# Reading a nanobody interface, one mutation at a time

The target is Mini-circle protein, possibly a single domain of it, and the binder is a nanobody of 112 residues. Both chains are numbered sequentially from the first residue shown, so the nanobody numbers follow no antibody scheme.

Target sequence: MTATTTTPRTAPEAPDAPSAPDSRGALDAERTDLLAALATARAALTGTVRGLDDEQAGRRPTVSALCPGGLVKHVASMEETWLRFVVQGPSAMSFDLPDGVTWSDLKAGTAREIPQWAIDHQSDFRMRPGETLAGILERYEEVAARSEQVIASVPDLSATQPLPDAPWSEPGAVLSVRGVLMHVITETAQHAGHADILRETLDGRTST

Starting nanobody sequence: EVQLVESGGGLVQAGGSLRLSCVASGITISGGLMAWYRQPPGNERDWVATIYRRFPFYADSVKGRFTVSRDNAKNTLYLQMNSLEPEDTATYYCWDFDWEIWGQGTLVTVSS

The two are predicted to dock like this:
């Protein structure tokens, strides 16, 4: 489907091969396979919510607090954040902490109310008032398109970035572009499985 | 039939300790956002402590004396209350953010 074009080719070509692939950019087989796997995982997830209205997408039909629309919303945000990490490194994963507040300050617990970052972080898994499934799906399509542009443009899938210095990260840990993609594929597929069970519970449909 | 049921309240002298339990049924509490609140006699409910994933947070009035924890295998939230003061006298409620439900409460009375 795709190939990478560089300097003019001097090696013997296959007989009858068409020339001039410049207008279509080329991807190697690894990028093609990884992007296809990610697209497959995305389609599995979005397929589970097909035909739901906004009320159904926000329902939590099992013992879990997961809902179909919230899973799509979370996966879209997760993919966007990780692909920004590929480009920017750990600064792409900074949380909205107030100026001068550290993770240690939040762990020490001086707030009068439940910390807002915890509310915001967990709210990523829910549909908020005013959100629609259609809007969430539209944003996910935009994120997916940006992700594919990033992966097509990076020079080397083996390039690494340091993980952010946060409580859940090992000090000094790094992750490659390939590793990021594999993580995004894995989490998307896992949540597609969760959403499939939610959908079955709602109205008996399954993708499998 | 989602429920939170608190237990472990009682009468205790100042300086004493109690451990409250909140057992969830019909939902899983694993990894979610849960909190303890308390309602002193004749007053509004006040936030006491929160747990989100494994990260605890505390109101200033209880920091260093109370510990919130969660046992996922038992689907239970705990509040360990040490160095109790008469001002801690209240009905204690657990609350789940995602399901927006409260337990019925357990009374803690701290005598002078």
């Amino acid at each position: 489907m795709t190939a990478t074009t560089t300097t003019p080719r001097t090696a013997p070509e296959a007989p009858d091969a068409p020339s001039a692939p410049d207008s279509r950019g080329a991807l190697d087989a690894e990028r093609t396979d990884l992007l296809a796997a990610l697209a497959t995982a995305r389609a599995a997830l979005t397929g589970t919510v097909r035909g739901l209205d906004d009320e159904q997408a926000g329902r939590r039909p099992t013992v879990s607090a997961l809902c179909p629309g919230g899973l799509v919303k979370h996966v879209a945000s997760m993919e966007e954040t990780w692909l920004r990490f590929v480009v920017q490194g750990p600064s792409a994963m900074s949380f909205d902490l107030p100026d001068g507040v550290t993770w240690s300050d939040l762990k020490a617990g001086t707030a009068r109310e439940i910390p807002q970052w915890a509310i915001d972080h967990q709210s990523d898994f829910r549909m908020r008032p005013g959100e629609t499934l259609a809007g969430i799906l539209e944003r996910y399509e935009e994120v997916a398109a940006r992700s594919e542009q990033v992966i097509a443009s990076v020079p080397d899938l083996s390039a690494t970035q340091p993980l952010p210095d946060a409580p859940w990260s090992e000090p000094g840990a790094v992750l490659s572009v390939r590793g990021v993609l594999m993580h995004v594929i894995t989490e998307t597929a896992q949540h597609a499985g969760h959403a499939d069970i939610l959908r079955e519970t709602l109205d008996g449909r399954t993708s499998t | 039939e989602v429920q939170l049921v608190e237990s472990g309240g009682g009468l205790v002298q100042a300086g004493g300790s109690l451990r409250l339990s909140c057992v969830a049924s019909g939902i899983t509490i694993s990894g979610g956002l849960m909190a303890w609140y308390r309602q002193p006699p004749g007053n509004e409910r006040d936030w006491v402590a929160t747990i989100y994933r494994r990260f605890p947070f505390y109101a200033d009035s209880v920091k260093g004396r109370f510990t919130v924890s969660r046992d996922n295998a038992k689907n239970t939230l705990y509040l360990q209350m040490n160095s109790l003061e008469p001002e801690d006298t209240a009905t204690y409620y657990c609350w789940d953010f995602d399901w927006e439900i409260w337990g019925q409460g357990t009374l803690v009375t701290v005598s002078s």

Everything here, structures and outcomes alike, is computed by a model; nothing has been measured in a lab.

The modelled site on the target combines a helix, from Trp117 to Ser123, with several loops. One loop runs from Arg60 to Ala65, another from Gly109 to Pro115, and a third contributes Pro167 and Trp168. Greasy surface (Ile114, Ala118, Ile119, Trp168) sits beside polar and charged groups (Arg60, His121, Gln122, Arg126). The nanobody covers it with its three binding loops, CDR1, CDR2 and CDR3, plus a little framework.

Each candidate below modifies the current lead, which at first is the starting design.

## 1. R53I + D98L

Is the binding of the nanobody to the target higher or lower after R53I + D98L? Much lower, by prediction, so the starting design remains the lead. In CDR3, the binder's Asp98 hydrogen-bonds through its backbone to Arg60 and through its side chain to Gln122. Arg53, in CDR2, only grazes the helix near His121. The model settles on no reliable pose for the candidate, so its new contacts can't be read. Leucine can't replace aspartate's side-chain hydrogen bond, which may be part of the problem, but the two mutations aren't separated.

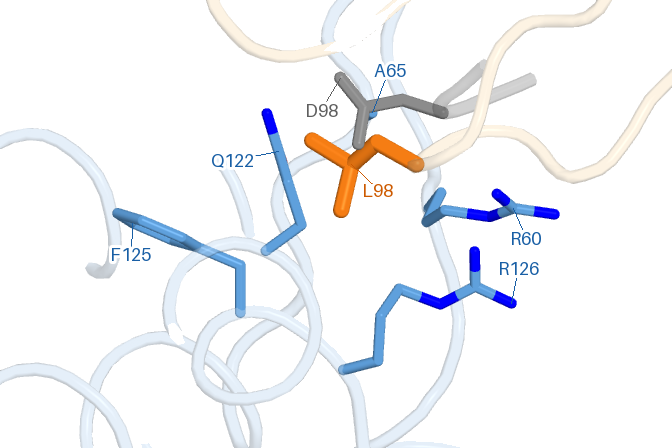
D98L, with the old side chain in gray, the new one in orange and target residues including Arg60, Ala65 and Gln122 in blue. Dashes in these pictures mark polar contacts in a single prediction; a bond that most other predictions lack is treated as absent in the text.

## 2. Y52I

Judge the Y52I variant: does binding to the target drop? Yes, a large drop is predicted, and the lead is unchanged. Tyr52, in CDR2, packs against the target's Trp117, Ala118, His121 and Gln122, and hydrogen-bonds to the last two. Isoleucine is greasy but has no polar group, so the likely cost here is those hydrogen bonds. The predicted pose is too uncertain to show what replaces them.

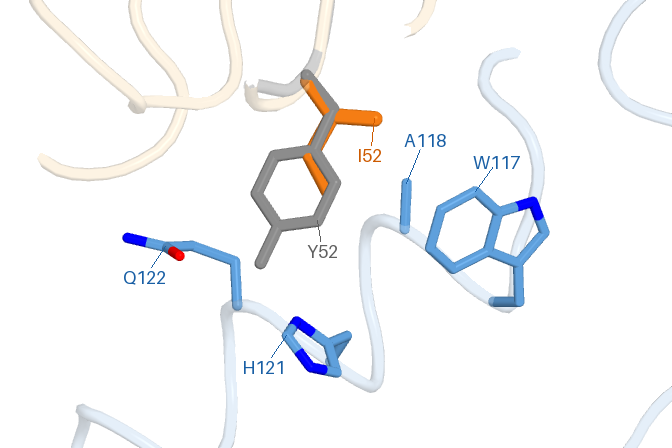
Y52I laid onto the earlier design's pose, near Trp117, Ala118, His121 and Gln122 of the target.

## 3. F57V + Y58R + F97W

Before I put F57V + Y58R + F97W on the order sheet, tell me: does it hurt binding to the target? Yes, predicted binding suffers, though less severely than in the first two candidates, and the lead stays. Phe57 in CDR2 packs on the target's Leu106, Pro115 and Trp117, while Phe97 in CDR3 covers Ile119 and Gln122. Tyr58 makes only slight contact with Gly109 and Ala111. Valine offers less surface than phenylalanine, a plausible loss, but three changes are tangled together and the pose is unreliable.

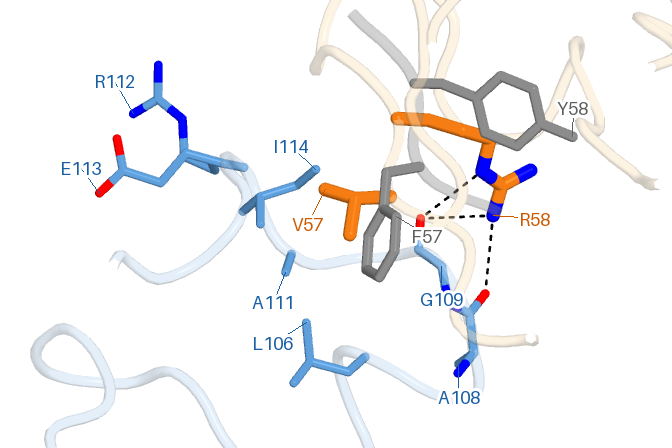
F57V and Y58R, with target residues including Leu106, Gly109, Ala111 and Arg112.

## 4. I27V + F57Y + F97S

Is the interaction with the target likely to be reinforced by I27V + F57Y + F97S? No, it is likely undermined, and badly, so this candidate is dropped. Ile27 in CDR1 only brushes Val63, and F57Y keeps an aromatic ring facing Leu106, Pro115 and Trp117. F97S is the starkest change: a small polar side chain replaces a large greasy one beside Ile119. That may contribute, but no trustworthy pose confirms it.

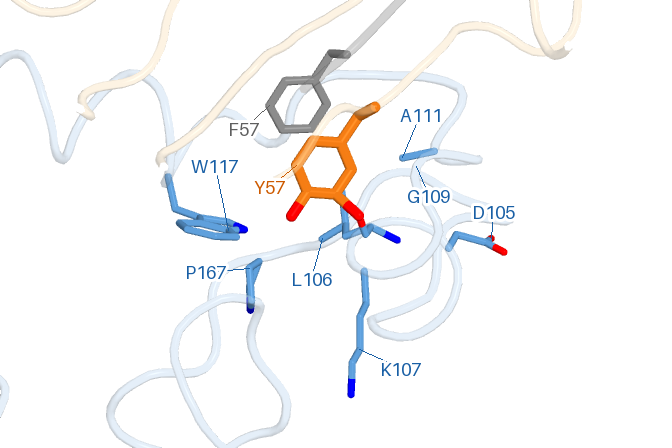
F57Y, with target residues including Leu106, Trp117 and Pro167.

## 5. Y52F + P56T + F97G

Is predicted binding higher or lower once the lead carries Y52F + P56T + F97G? Far lower, and the starting design still leads. Y52F keeps the ring that packs along the target's helix but removes the hydroxyl, and with it the means to hydrogen-bond to His121 and Gln122. Pro56 has only a faint contact with Lys107. Glycine at 97 has no side chain to cover Ile119, which probably costs packing. Without a dependable pose, the blame can't be divided.

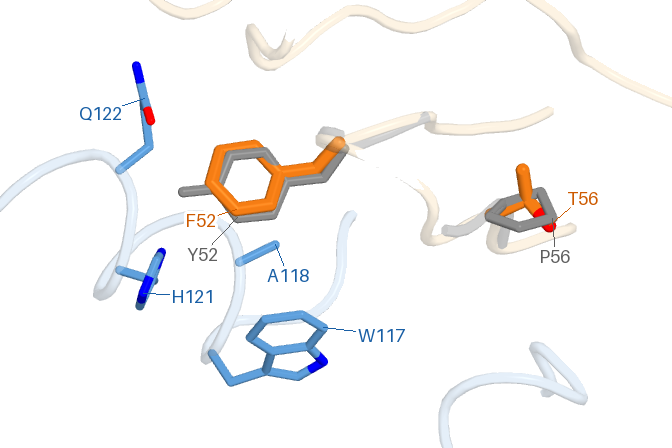
Y52F and P56T laid onto the earlier design's pose, near Trp117, Ala118, His121 and Gln122 of the target.

## 6. D98T + W99Q

Judge the D98T + W99Q variant: does binding drop? Yes, steeply, according to the model, and the lead holds its place. These CDR3 neighbors both face the target's Arg60 and Ala65, Asp98 with hydrogen bonds to Arg60 and Gln122, Trp99 by packing. The pair of mutations removes a negative charge and a broad aromatic surface near a positively charged arginine, a likely double loss. The candidate's own contacts remain unresolved.

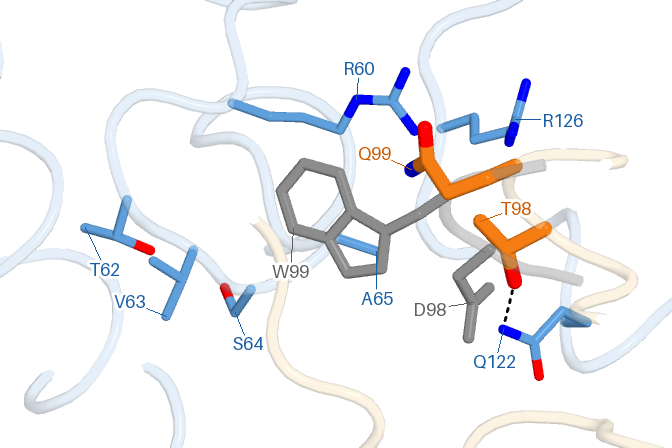
D98T and W99Q, with target residues including Arg60, Ala65 and Gln122.

## 7. T28E + F57V + F97R

Would T28E + F57V + F97R hurt binding if I put it on the order sheet? Yes, the prediction is much weaker binding, and nothing carries forward. Thr28 in CDR1 pairs backbone to backbone with Val63 and packs on Val63 and Ser64. Phe57 and Phe97 supply greasy packing on either side of the site. Placing charges at 28 and 97, where the old contacts are largely nonpolar, is a reasonable suspect, though the model offers no firm pose and F57V changes too.

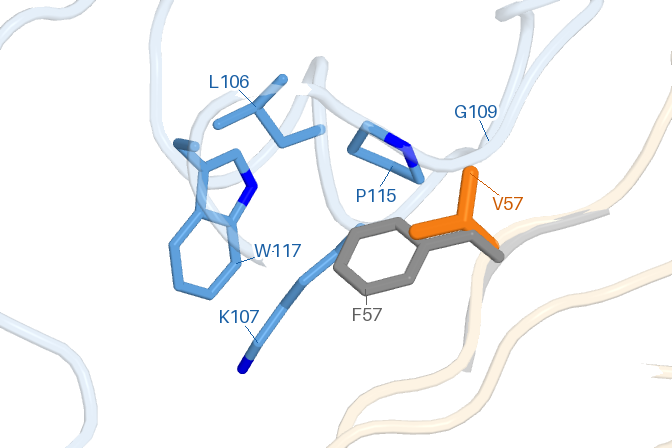
F57V laid onto the earlier design's pose, with target residues including Leu106, Pro115 and Trp117.

## 8. G32N + Y52I + F55Y

Is the interaction likely to be reinforced by G32N + Y52I + F55Y? Yes, predicted binding improves, and this triple mutant becomes the current lead. Ile52 gives up Tyr52's hydrogen bonds and packs only on Ala118. Tyr55 keeps Phe55's packing on Pro167 and Trp168 but loses Lys107. Asn32 lightly touches Ala65 and Gln122, which Gly32 did not. Nearby, the backbone of Gly31 gains a hydrogen bond to Gln122, and Leu33 now packs there too. Since Y52I alone fared far worse, its companions probably matter, but which one is unresolved.

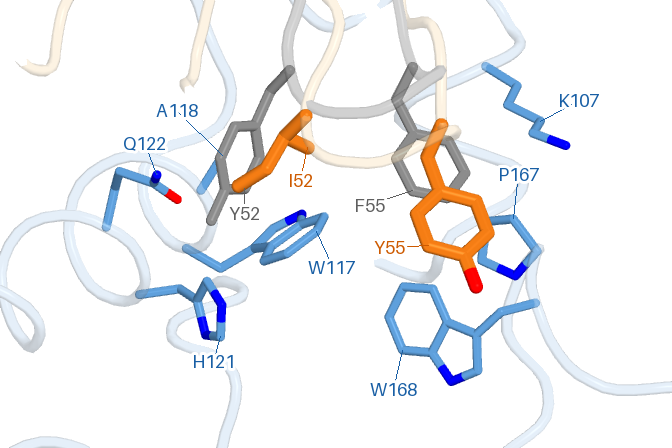
Y52I and F55Y, with target residues including Ala118, Gln122, Pro167 and Trp168.

## 9. G26S + L33V

Is binding higher or lower after G26S + L33V? Much lower, the model predicts, so the triple mutant stays in front. Leu33 in CDR1 packs on the target's Ile114, Ala118, Ile119 and Gln122. Valine is also greasy but shorter, and probably fills that space less well. Gly26 only skims Val63, yet its mutation can't be cleared, because the two were made together and no solid pose emerges.

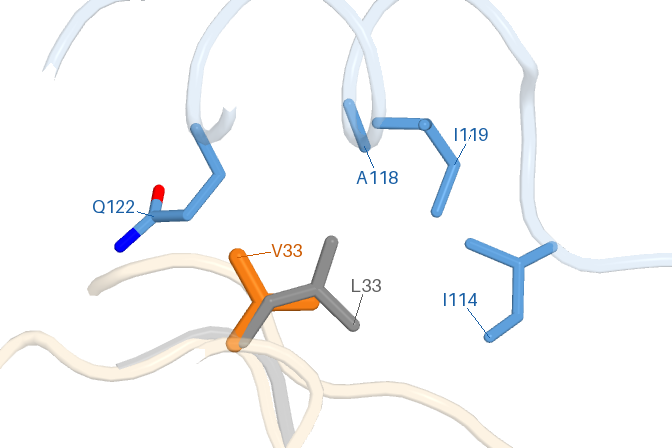
L33V laid onto the earlier design's pose, with Ile114, Ala118, Ile119 and Gln122 of the target.

## 10. P56T

Judge P56T on its own: does binding drop? Yes, and by a wide margin in the prediction, leaving the lead as it was. Pro56, in CDR2, has no lasting target contact in this lead, so contacts don't explain the result. Proline restricts the backbone and threonine does so less, which makes a change in loop shape a possible cause.

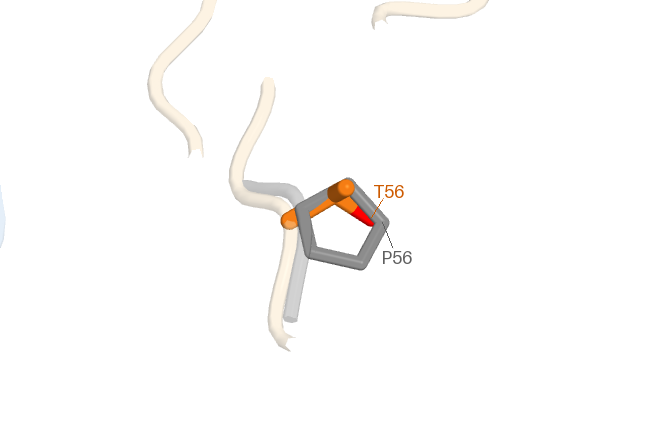
P56T laid onto the earlier design's pose, with no target residue close enough to be drawn.

## 11. R53P

Before R53P goes on the order sheet: does it hurt binding? Yes, severely, by the model's estimate, and the lead survives. In this lead, Arg53 in CDR2 hydrogen-bonds to the target's His121. Proline's side chain can't form that bond, the simplest likely reason for the loss. Its rigid ring could also disturb the loop, but the unsettled pose can't tell us.

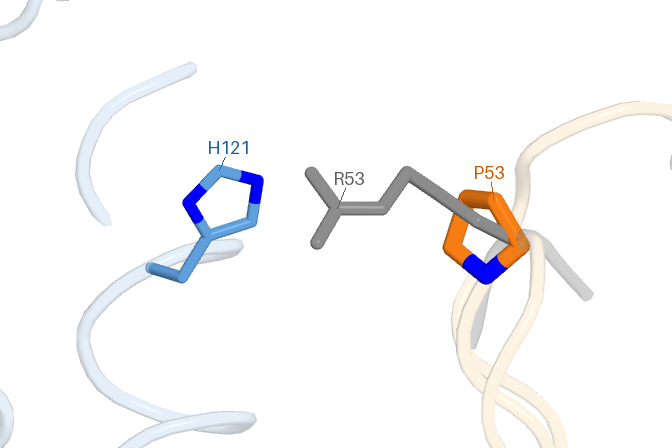
R53P laid onto the earlier design's pose, beside His121 of the target.

## 12. G31Y

Is the interaction likely to be reinforced by G31Y? Yes, predicted binding rises, and Tyr31 joins the lead. The contacts don't say why. Residue 31, in CDR1, hydrogen-bonds to the target's Gln122 through its backbone both before and after, and the new side chain makes no listed contact. Thr28 even loses its packing on Ser64.

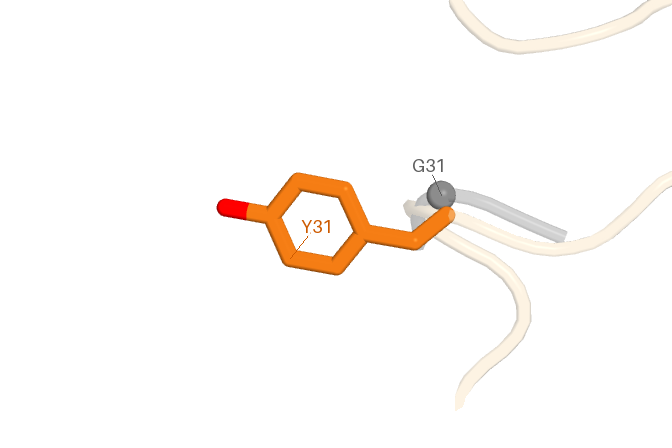
G31Y, with no target residue close enough to be drawn.

## 13. G26P + Y31T + N32L

Is binding higher or lower with G26P + Y31T + N32L? Far lower in the prediction, so Tyr31 and Asn32 stay. All three mutations fall in CDR1, where residue 31 holds Gln122 by its backbone, Asn32 lightly touches Ala65 and Gln122, and Gly26 grazes Val63. Proline at 26 may stiffen the loop unfavorably, but the combination hides each contribution, and the new pose is not credible enough to examine.

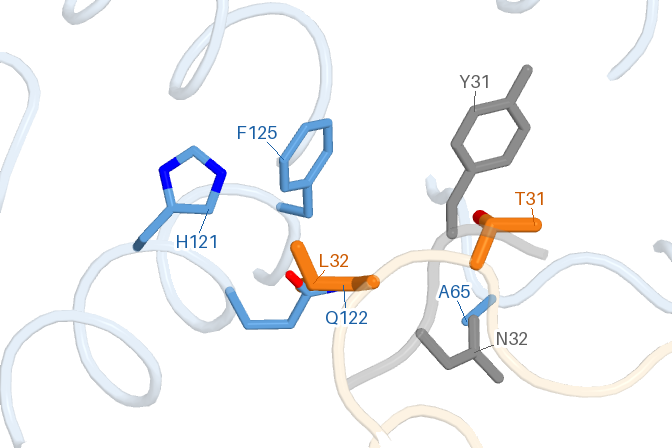
Y31T and N32L laid onto the earlier design's pose, with target residues including Ala65 and Gln122.

## 14. T28S + A59F

Judge the T28S + A59F variant: does binding drop? No, it climbs in the model, and both mutations enter the lead. Ser28 retains Thr28's backbone pairing with Val63 and its packing there. At the end of CDR2, Ala59 barely met Ala111, whereas Phe59 packs on Arg112. That larger aromatic surface is a likely source of the gain, although Leu33 loses its contact with Ile114 and the two mutations aren't tested apart.

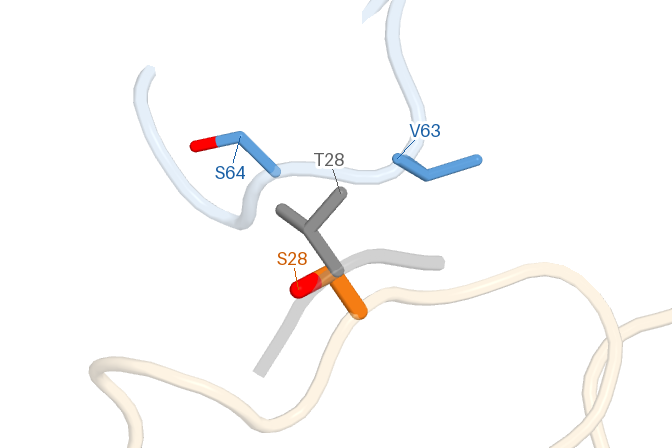
T28S, with Val63 and Ser64 of the target.

## 15. Y58S + F59I + F97Y

Does ordering Y58S + F59I + F97Y mean weaker binding? Yes, the predicted binding is worse, though not drastically, and the lead stands. Here the contacts are readable. Ser58 loses Tyr58's backbone hydrogen bonds with Gly109 and Ala111. Ile59 leaves Arg112 for Pro115. Tyr97 keeps its packing on Ile119, Gln122 and Arg126, but trades a backbone hydrogen bond to Arg126 for a bond to Ser123. Phe57 also shifts from Leu106 and Pro115 toward Pro167 and Trp168, where Tyr55 loses Pro167. The lost backbone bonds probably weigh on the result, but can't be singled out.

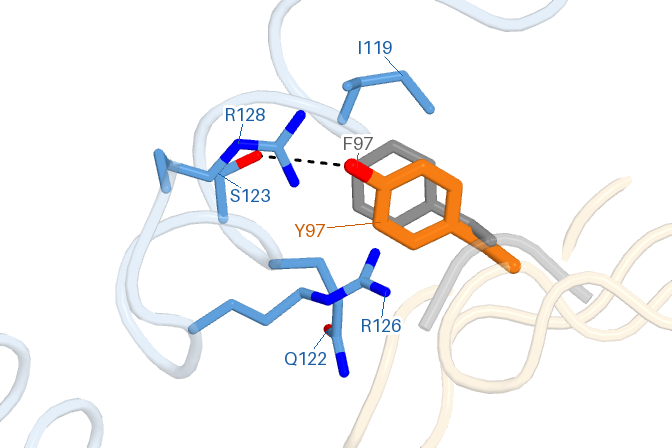
F97Y, with target residues including Ile119, Gln122, Ser123 and Arg126.

## 16. Y55R + F59I

Is the interaction likely to be reinforced by Y55R + F59I? No, it is likely undermined, by a large margin, and the lead is kept. Tyr55 packs on the target's Pro167 and Trp168, and Phe59 on Arg112. Arginine exchanges an aromatic ring for a flexible charged chain, probably a poorer match for that greasy pair. The pose is too doubtful to show where either new side chain goes.

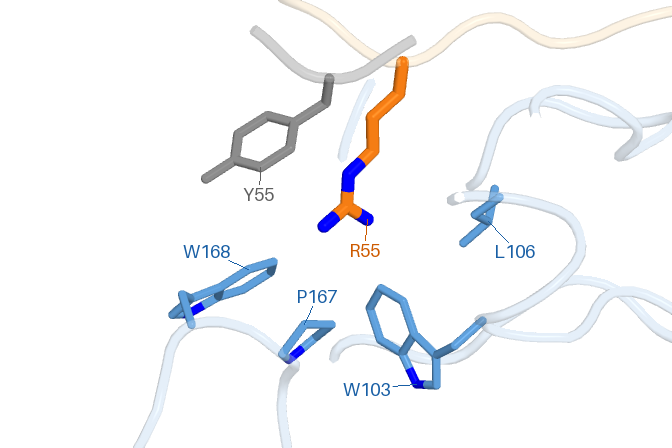
Y55R, with target residues including Leu106, Pro167 and Trp168.

## 17. Y31F

Is binding higher or lower after Y31F? Neither; the prediction is essentially the same, and the lead keeps Tyr31. The only difference is the hydroxyl, and the backbone hydrogen bond to Gln122 persists without it. The hydroxyl therefore seems dispensable.

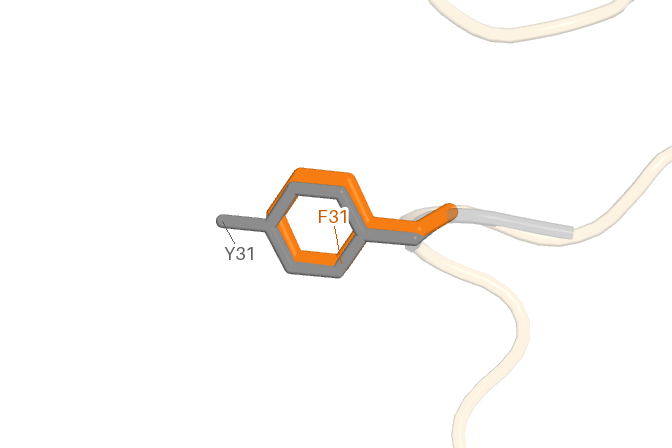
Y31F, with no target residue close enough to be drawn.

## 18. L33F + F97R + D98S

Judge the L33F + F97R + D98S variant: does binding drop? Yes, heavily, in the model's view, and the lead is retained. Leu33 and Phe97 share the target's Ile119 and Gln122, while Asp98 holds Arg60 and Gln122. F97R also brings a positive charge close to Arg126, so repulsion is a plausible contributor. With three mutations and no dependable pose, it remains only that.

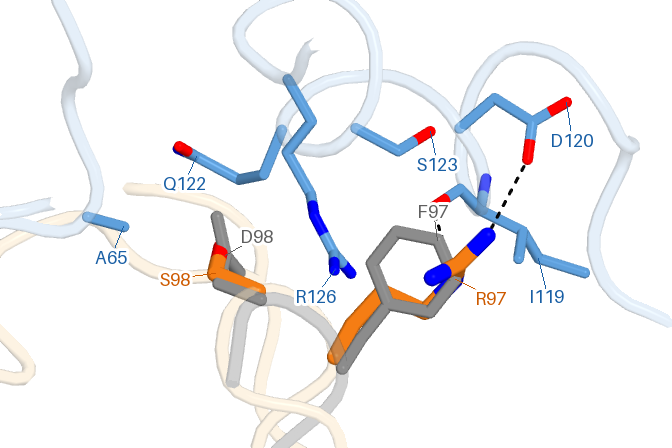
F97R and D98S, with target residues including Ile119, Gln122 and Arg126.

## The final design

The best design overall is the lead established by T28S + A59F, predicted to bind far better than the starting nanobody. It carries T28S, G31Y, G32N, Y52I, F55Y and A59F.

Final nanobody sequence: EVQLVESGGGLVQAGGSLRLSCVASGISISYNLMAWYRQPPGNERDWVATIIRRYPFYFDSVKGRFTVSRDNAKNTLYLQMNSLEPEDTATYYCWDFDWEIWGQGTLVTVSS

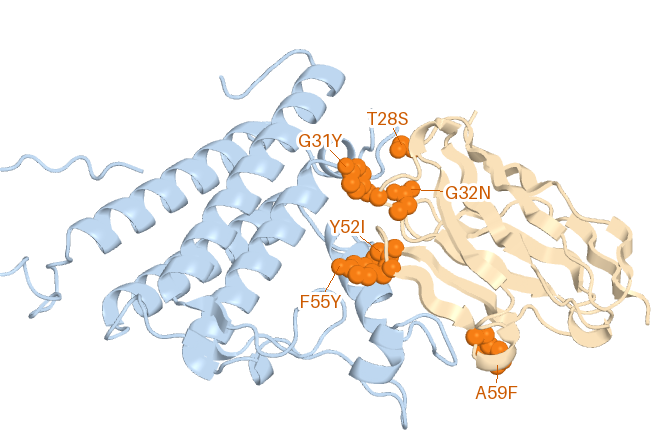
The whole final complex, target in pale blue and binder in pale orange, with the side chains that differ from the start as orange spheres.

## What this target wants from a binder

The predictions favor a greasy center with polar anchors around it. Leu33 and Phe97 cover the target's Ile119 and Gln122; every replacement tried at either position lost, though always in company. Phe57 packs near Leu106 and Trp117, and Tyr55 on Pro167 and Trp168, so large aromatics look suitable there. Phe59 on Arg112 looks promising, with the same caution about combined mutations.

Around that center, keep Asp98 facing Arg60 and Gln122, Trp99 against Arg60 and Ala65, and Glu100 in its salt bridge with Arg126. Backbone hydrogen bonds from residues 28, 31 and 58 also hold the target's loops and helix, so the CDR shapes deserve protection. At 31, tyrosine beats glycine, and phenylalanine does as well as tyrosine.

Position 52 depends on context: isoleucine fails alone in the starting design, yet sits in the best one. Avoid P56T and R53P, each predicted to be very damaging by itself, and be wary of placing arginine at 55 or 97.